Side-chain replacements in a minibinder against a GIY-YIG domain protein

The target is a GIY-YIG domain-containing protein from Xanthomonadales.

Target sequence: MKRDLVTATPAADAASQSPEADGAWCLYLIECRNGSYYAGITNRLDARYAAHVAGRGARYTRANPPLRLLGFRRYPDRASASRAEWQIKQLPRKRKLAFLLADSSQ

Starting binder sequence: QTPEERARFLKLNFLQKYAEAKRDGTPENRRLLLEAFADFRAFAREHPSPDVARTLARLERLVAELQ

Structure prediction before any mutation:
Amino acid sequence: MKRDLVTATPAADAASQSPEADGAWCLYLIECRNGSYYAGITNRLDARYAAHVAGRGARYTRANPPLRLLGFRRYPDRASASRAEWQIKQLPRKRKLAFLLADSSQ
Amino acid sequence: QTPEERARFLKLNFLQKYAEAKRDGTPENRRLLLEAFADFRAFAREHPSPDVARTLARLERLVAELQ
């Protein structure tokens, strides 16, 4: 699969060339080494988490490196993931993981 | 949590420990990497599939590169 060879546009072969957020949007929760939790959303969880680990994810996680990923939850689109991000940030720390693991699709 | 979600979670945890051990190869970081690998291997035994087997083989090669 030589997508850089004959592909009409270089970005077209990015599987994410689809217009917007797709069913792959996730809310995720990281435990940082200082004990705090960091929440974010992404449609590229693997790359985003790797960026956090490498110190290129966010200012907060550069100052407080990830200890581990606590979990993630899928959402049908970016808007619903954004609403969930806002909601989890309003919760007390001890309730964030339970919120994240509450299954919205089952 | 579905087996697919657990596999992704375990893989991401492994990749973090791999990156940390690659960046700083202390005995502790190597131990944490081996623990994360063992966790994925145990999962792969409980939930065998071609995709999981392929992932396991890749993770095994990454561990070997740091040995």

All structures and outcomes here come from computed predictions, not from measurements of binding.

1. Leucine in place of the binder's Gln16 is predicted to be a large step back from the starting design. Gln16, on helix 1, lies against target Tyr49 and Val53 and hydrogen-bonds to Tyr49 and the backbone of Pro66 and Leu67. Leucine's side chain cannot make those bonds, which may be why the variant has no reliable bound position.

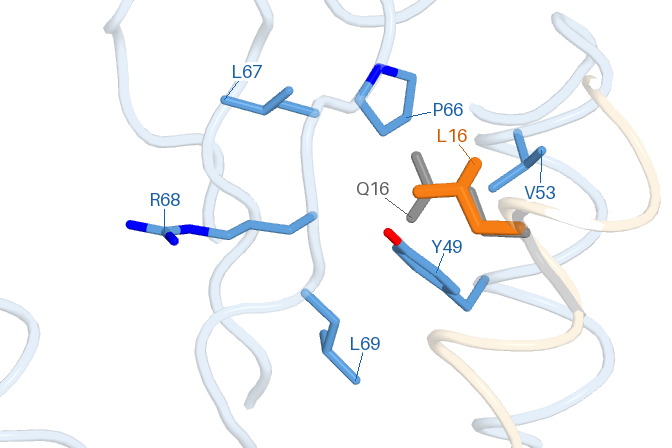
Leucine (orange) in place of Gln16 (gray), overlaid on the earlier pose, with target residues including Tyr49, Val53 and Pro66 in blue. Only one of the repeated predictions is pictured each time, with dashes for its possible hydrogen bonds; a bond that most other predictions lack is treated as absent in the text.

2. The binder takes asparagine in place of Leu15, and predicted binding is badly impaired. Leu15 has no lasting contact with the target, yet the variant cannot be docked with confidence. Asparagine suits helices poorly, so it may unsettle helix 1.

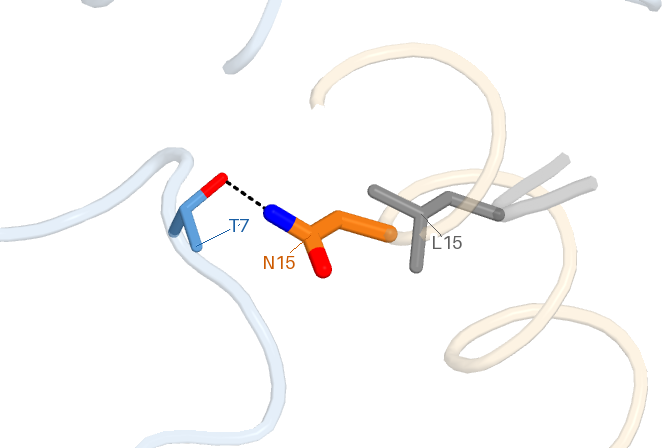
Asparagine in place of Leu15, with target Thr7.

3. On this prediction, methionine in place of the binder's Leu59 would make binding much weaker. Leu59 sits on helix 3, away from the target, so contacts do not explain why the binder's placement becomes uncertain.

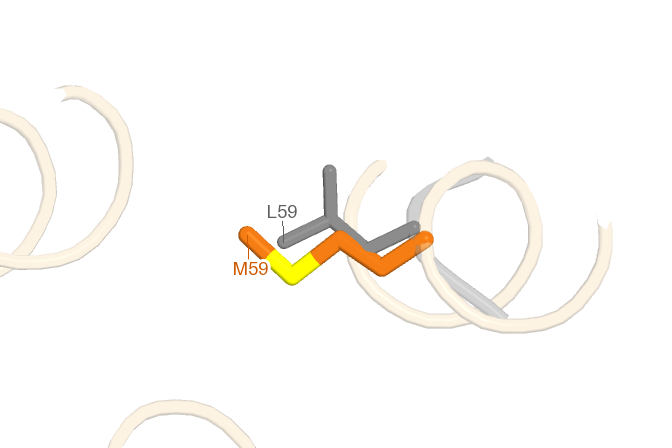
Methionine in place of Leu59, overlaid on the earlier pose, with no target residue close enough to draw.

4. With leucine in place of Arg23, the binder is expected to be far inferior. Arg23, on helix 1, only grazes target Val53, and the variant finds no dependable fit. So light a contact does little to explain the loss.

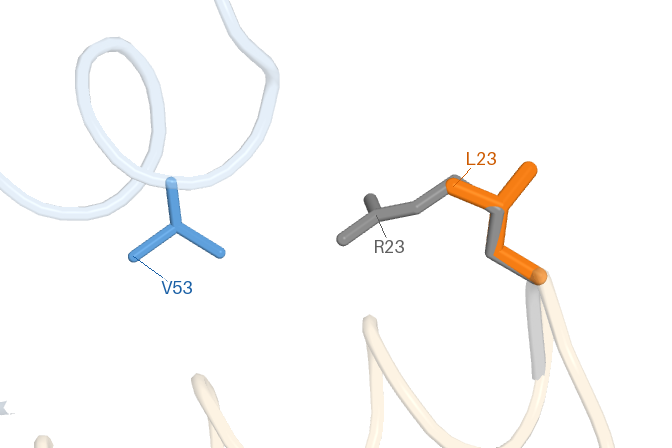
Leucine in place of Arg23, overlaid on the earlier pose beside target Val53.

5. Putting histidine in place of Leu12 greatly loosens the binder's modelled grip. Leu12 reaches from helix 1 to target Leu45, Asp46 and Leu69, whereas the variant forms no convincing complex. A polar ring is probably a poor partner for the target's leucines.

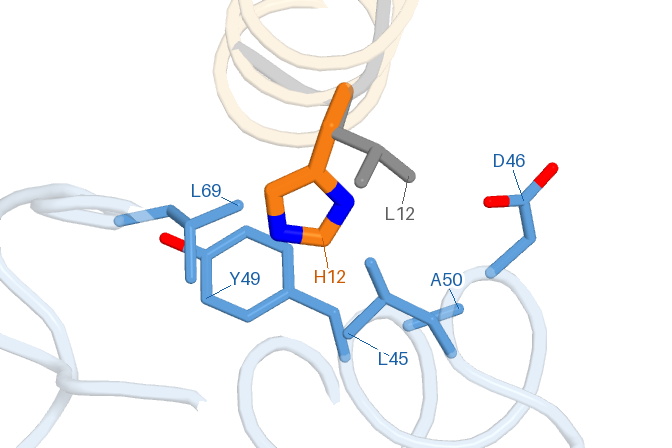
Histidine in place of Leu12, overlaid on the earlier pose near target Leu45, Asp46 and Leu69.

6. When you put glutamate in place of the binder's Gln16, predicted affinity falls sharply, and no clear binding position emerges. Glutamate keeps glutamine's shape but is negatively charged and cannot donate hydrogen bonds. That probably suits the backbone carbonyls of target Pro66 and Leu67 badly.

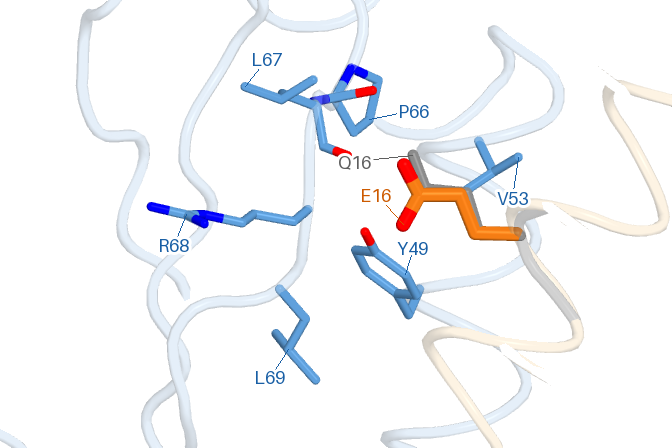
Glutamate in place of Gln16, overlaid on the earlier pose near target Tyr49, Pro66 and Leu67.

7. Histidine in place of the binder's Gln16 is predicted to be a large improvement on the starting design. It keeps the hydrogen bonds to target Tyr49 and the Pro66 backbone, along with the packing against Tyr49 and Val53. The bond to the Leu67 backbone goes, but the ring now rests against Pro66 and Leu67. Combining a flat surface with hydrogen bonding seems to suit this site, and His16 is carried forward.

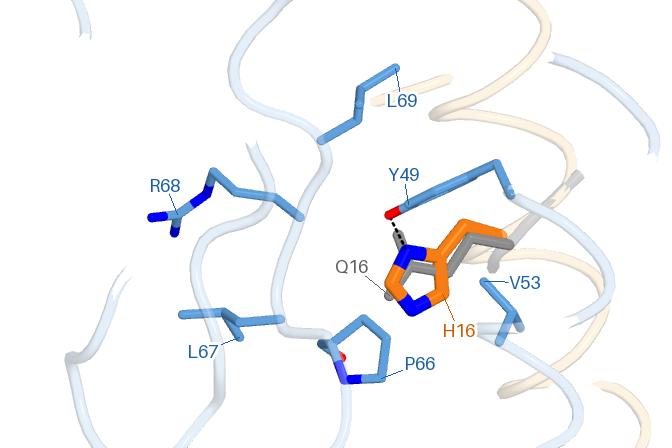
Histidine in place of Gln16, with target Tyr49, Val53, Pro66 and Leu67.

8. The binder, now carrying His16, takes asparagine in place of Leu15, and predicted binding suffers heavily. Where leucine has no steady partner, asparagine brushes target Ala11 and Ala12 in a shifted pose. As in round 2, a less stable helix is a plausible cause.

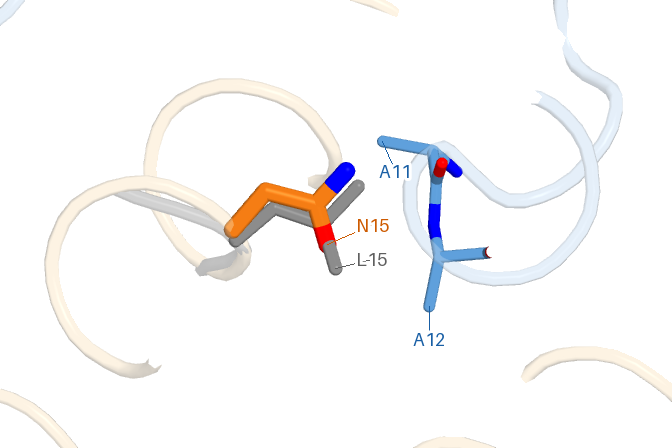
Asparagine in place of Leu15 near target Ala11 and Ala12, with the old binder overlaid on the new pose.

9. On this prediction, tryptophan in place of the binder's Asn13 would make binding far weaker. Asn13, on helix 1, only just reaches target Arg68, and the variant cannot be placed reliably. There may be too little room for so large a ring system.

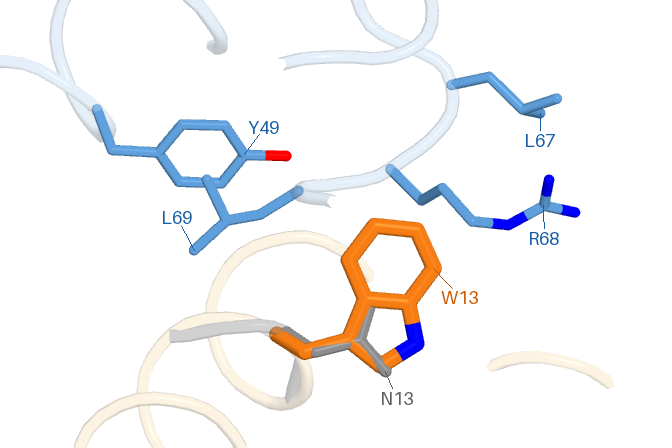
Tryptophan in place of Asn13, overlaid on the earlier pose near target Leu67, Arg68 and Leu69.

10. With histidine in place of Leu12, the binder is expected to be much poorer than the best design so far. Leucine's fit against target Leu45, Asp46 and Leu69 again gives way to an uncertain complex. The binder's His16 apparently cannot compensate.

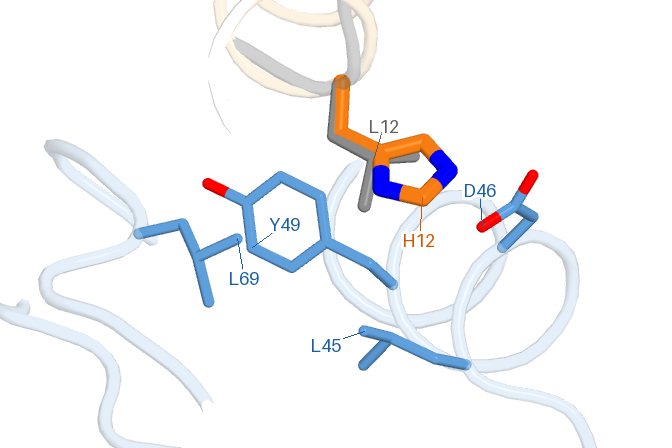
Histidine in place of Leu12, overlaid on the earlier pose near target Leu45, Asp46, Tyr49 and Leu69.

11. Putting leucine in place of Ala19 loosens the binder's modelled grip. Alanine, on helix 1, skims target Val53, while leucine presses against both Ala50 and Val53. The binder shifts, so that its Leu12 gains target Tyr49 but its Glu5 leaves target Phe72. Extra packing at one end of the helix may cost fit at the other.

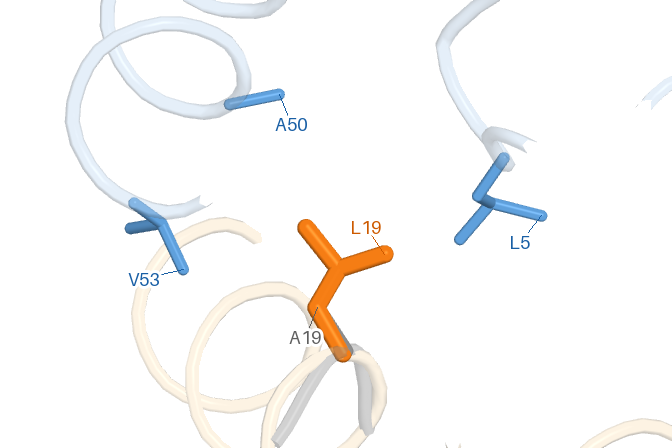
Leucine in place of Ala19 near target Ala50 and Val53, with the old binder overlaid on the new pose.

12. When you put arginine in place of the binder's Leu12, predicted affinity drops steeply, and no trustworthy pose remains. A long, charged side chain replaces one that nestles against target Leu45 and Leu69. Together with the histidine results, this suggests that the position needs a nonpolar residue.

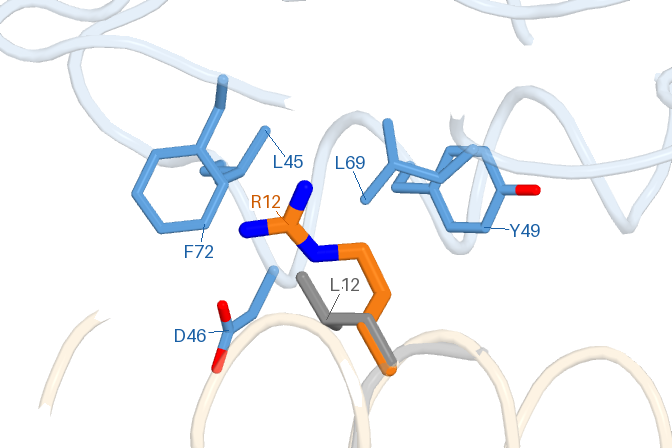
Arginine in place of Leu12, overlaid on the earlier pose near target Leu45, Asp46 and Leu69.

13. Valine in place of the binder's His16 is a large predicted regression from the best design so far. Valine touches target Tyr49, Ala50 and Val53, but lacks histidine's hydrogen bonds and its reach to Pro66 and Leu67. As the binder moves, its Glu5 and Arg8 leave target Phe72, and Arg8 also leaves Leu45. Binder Asn13 now bonds to target Tyr49 and binder Glu28 forms a salt bridge with target Arg33, although binder Arg31 brings a like charge near that arginine. The new contacts seem a poor exchange for the old.

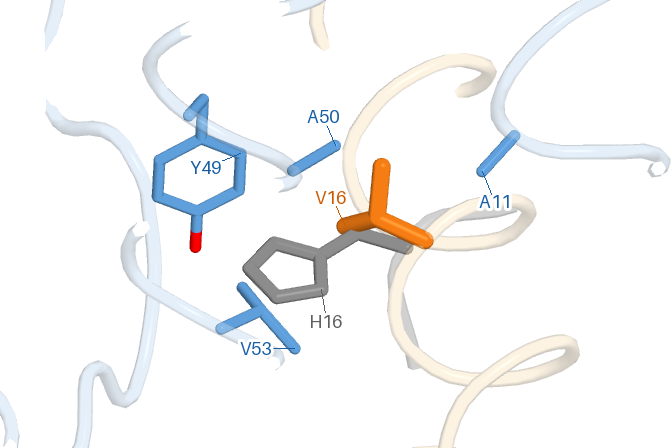
Valine in place of His16 near target Tyr49, Ala50 and Val53, with the old binder overlaid on the new pose.

14. The binder takes glutamine in place of Arg41, and predicted binding is enhanced. This removes a positive charge from helix 2, and the pose shifts. Neither residue holds a contact with the target, so the cause is unclear. Gln41 is carried forward with His16.

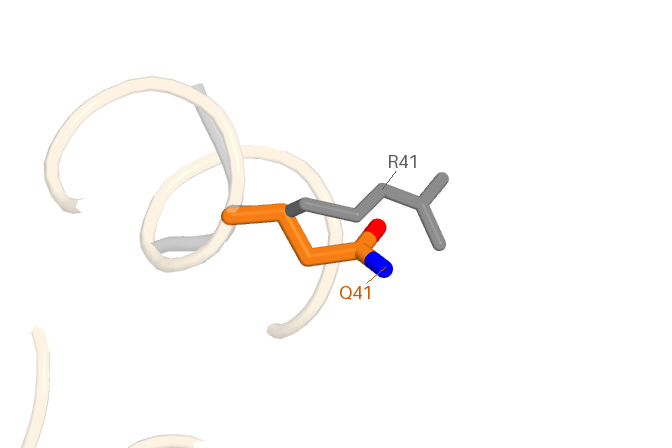
Glutamine in place of Arg41, with no target residue close enough to draw.

15. On this prediction, valine in place of the binder's Phe9 would make binding stronger. Phenylalanine, on helix 1, lies across target Leu69, Leu70 and Gly71, while valine meets Leu69 and Phe72. In the shifted pose, binder Gln1 reaches target Leu101, and binder Asn13 rests against target Arg68 and hydrogen-bonds to the Leu69 backbone. The smaller side chain may let the helix settle closer to the target's strand. Val9 is also carried forward.

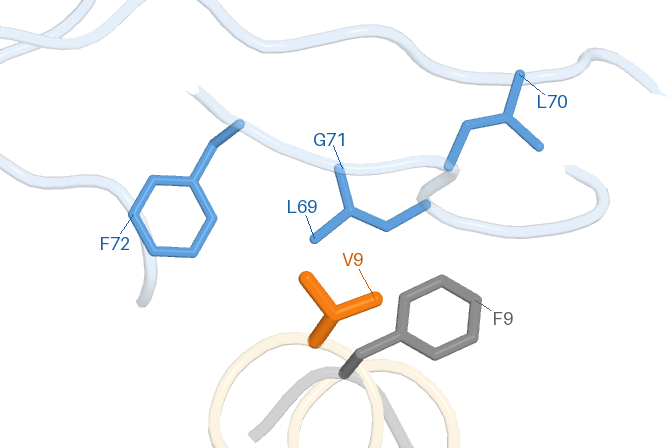
Valine in place of Phe9, with target Leu69, Leu70, Gly71 and Phe72.

16. With phenylalanine in place of His16, the binder is expected to be inferior to the best design so far. The new ring meets target Tyr49, Ala50 and Val53, giving up the Tyr49 hydrogen bond and the packing against Pro66 and Leu67. The binder shifts, bringing its Lys17 and Leu32 against target Leu67 but drawing its Leu12 off target Leu45 and Leu69. A ring without histidine's nitrogens appears insufficient.

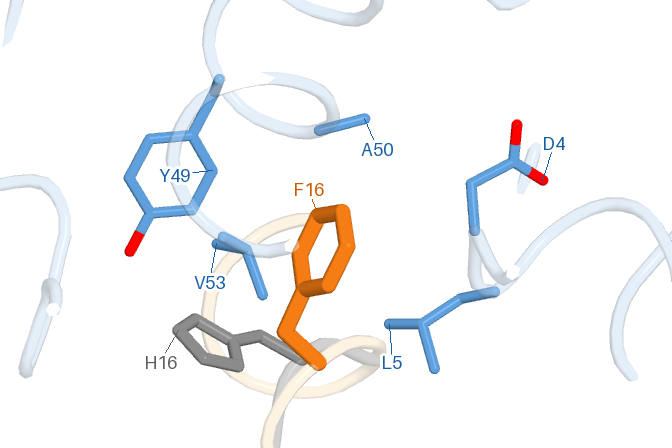
Phenylalanine in place of His16 near target Tyr49, Ala50 and Val53, with the old binder overlaid on the new pose.

17. Putting tyrosine in place of Val9 greatly loosens the binder's modelled grip. Tyrosine keeps contact with target Leu69 but not Phe72, and binder Asn13 no longer lies against target Arg68. This fits the idea that a large ring here keeps the helix from seating well.

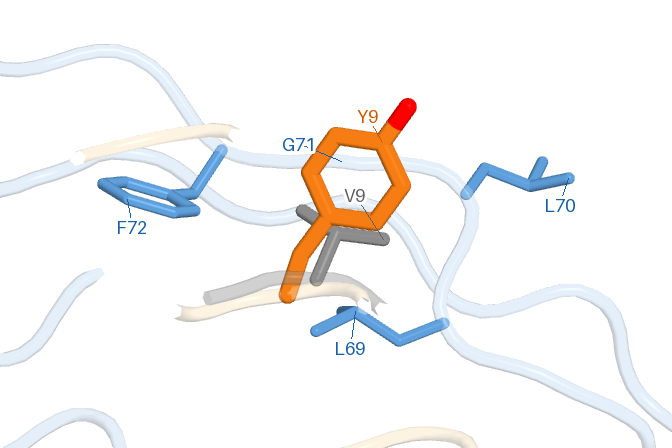
Tyrosine in place of Val9, with target Leu69, Leu70, Gly71 and Phe72.

18. When you put isoleucine in place of the binder's Val9, predicted affinity holds about level. Isoleucine stays against target Phe72 and exchanges Leu69 for Gly71. Both side chains are branched and nonpolar, and the small extra bulk seems tolerated. Val9 stays.

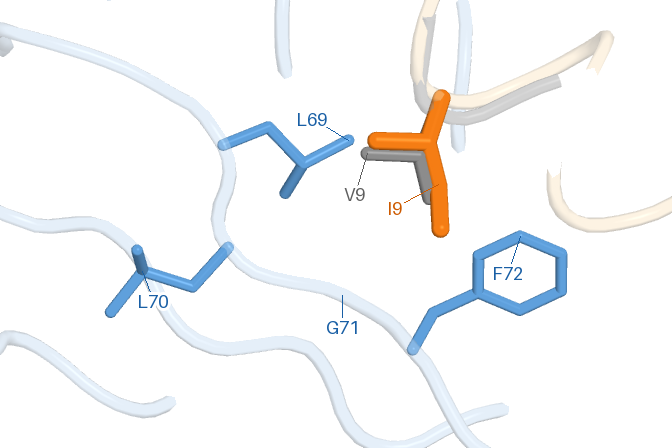
Isoleucine in place of Val9, with target Leu69, Leu70, Gly71 and Phe72.

The best design overall has valine in place of Phe9, histidine in place of Gln16 and glutamine in place of Arg41. It is predicted to bind far better than the start, with a confidently modelled interface.

Final binder sequence: QTPEERARVLKLNFLHKYAEAKRDGTPENRRLLLEAFADFQAFAREHPSPDVARTLARLERLVAELQ

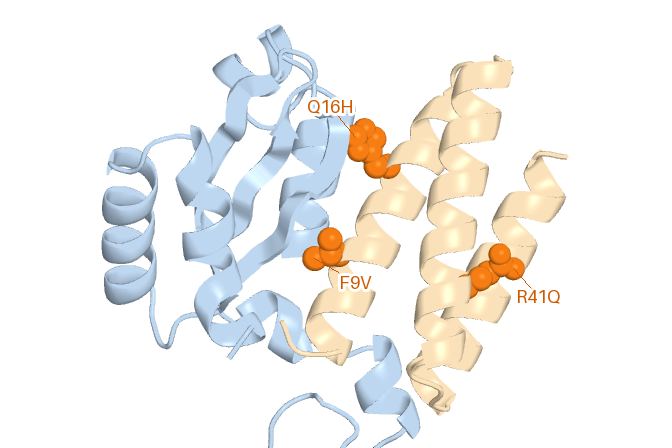
The whole final complex, with the target pale blue, the binder pale orange, and binder Val9, His16 and Gln41 as orange spheres.

The predictions favor a binder whose helix 1 carries the interface. At binder position 16 they prefer histidine, which hydrogen-bonds to target Tyr49 while fitting against Val53, Pro66 and Leu67. At position 12 they prefer leucine, against target Leu45 and Leu69, and at position 9 valine or isoleucine, against target Phe72. Around these, binder Arg8 and Lys11 form salt bridges with target Asp46, while binder Asn13 and Lys17 bond to the target backbone at Leu69 and Leu67, respectively.

The predictions disfavor histidine or arginine at binder position 12, large rings at 9 and 13, leucine at 19, and nonpolar or acidic side chains at 16. They also favor keeping the binder's Leu15, Arg23 and Leu59 and choosing Gln41, even though these residues have little or no contact with the target.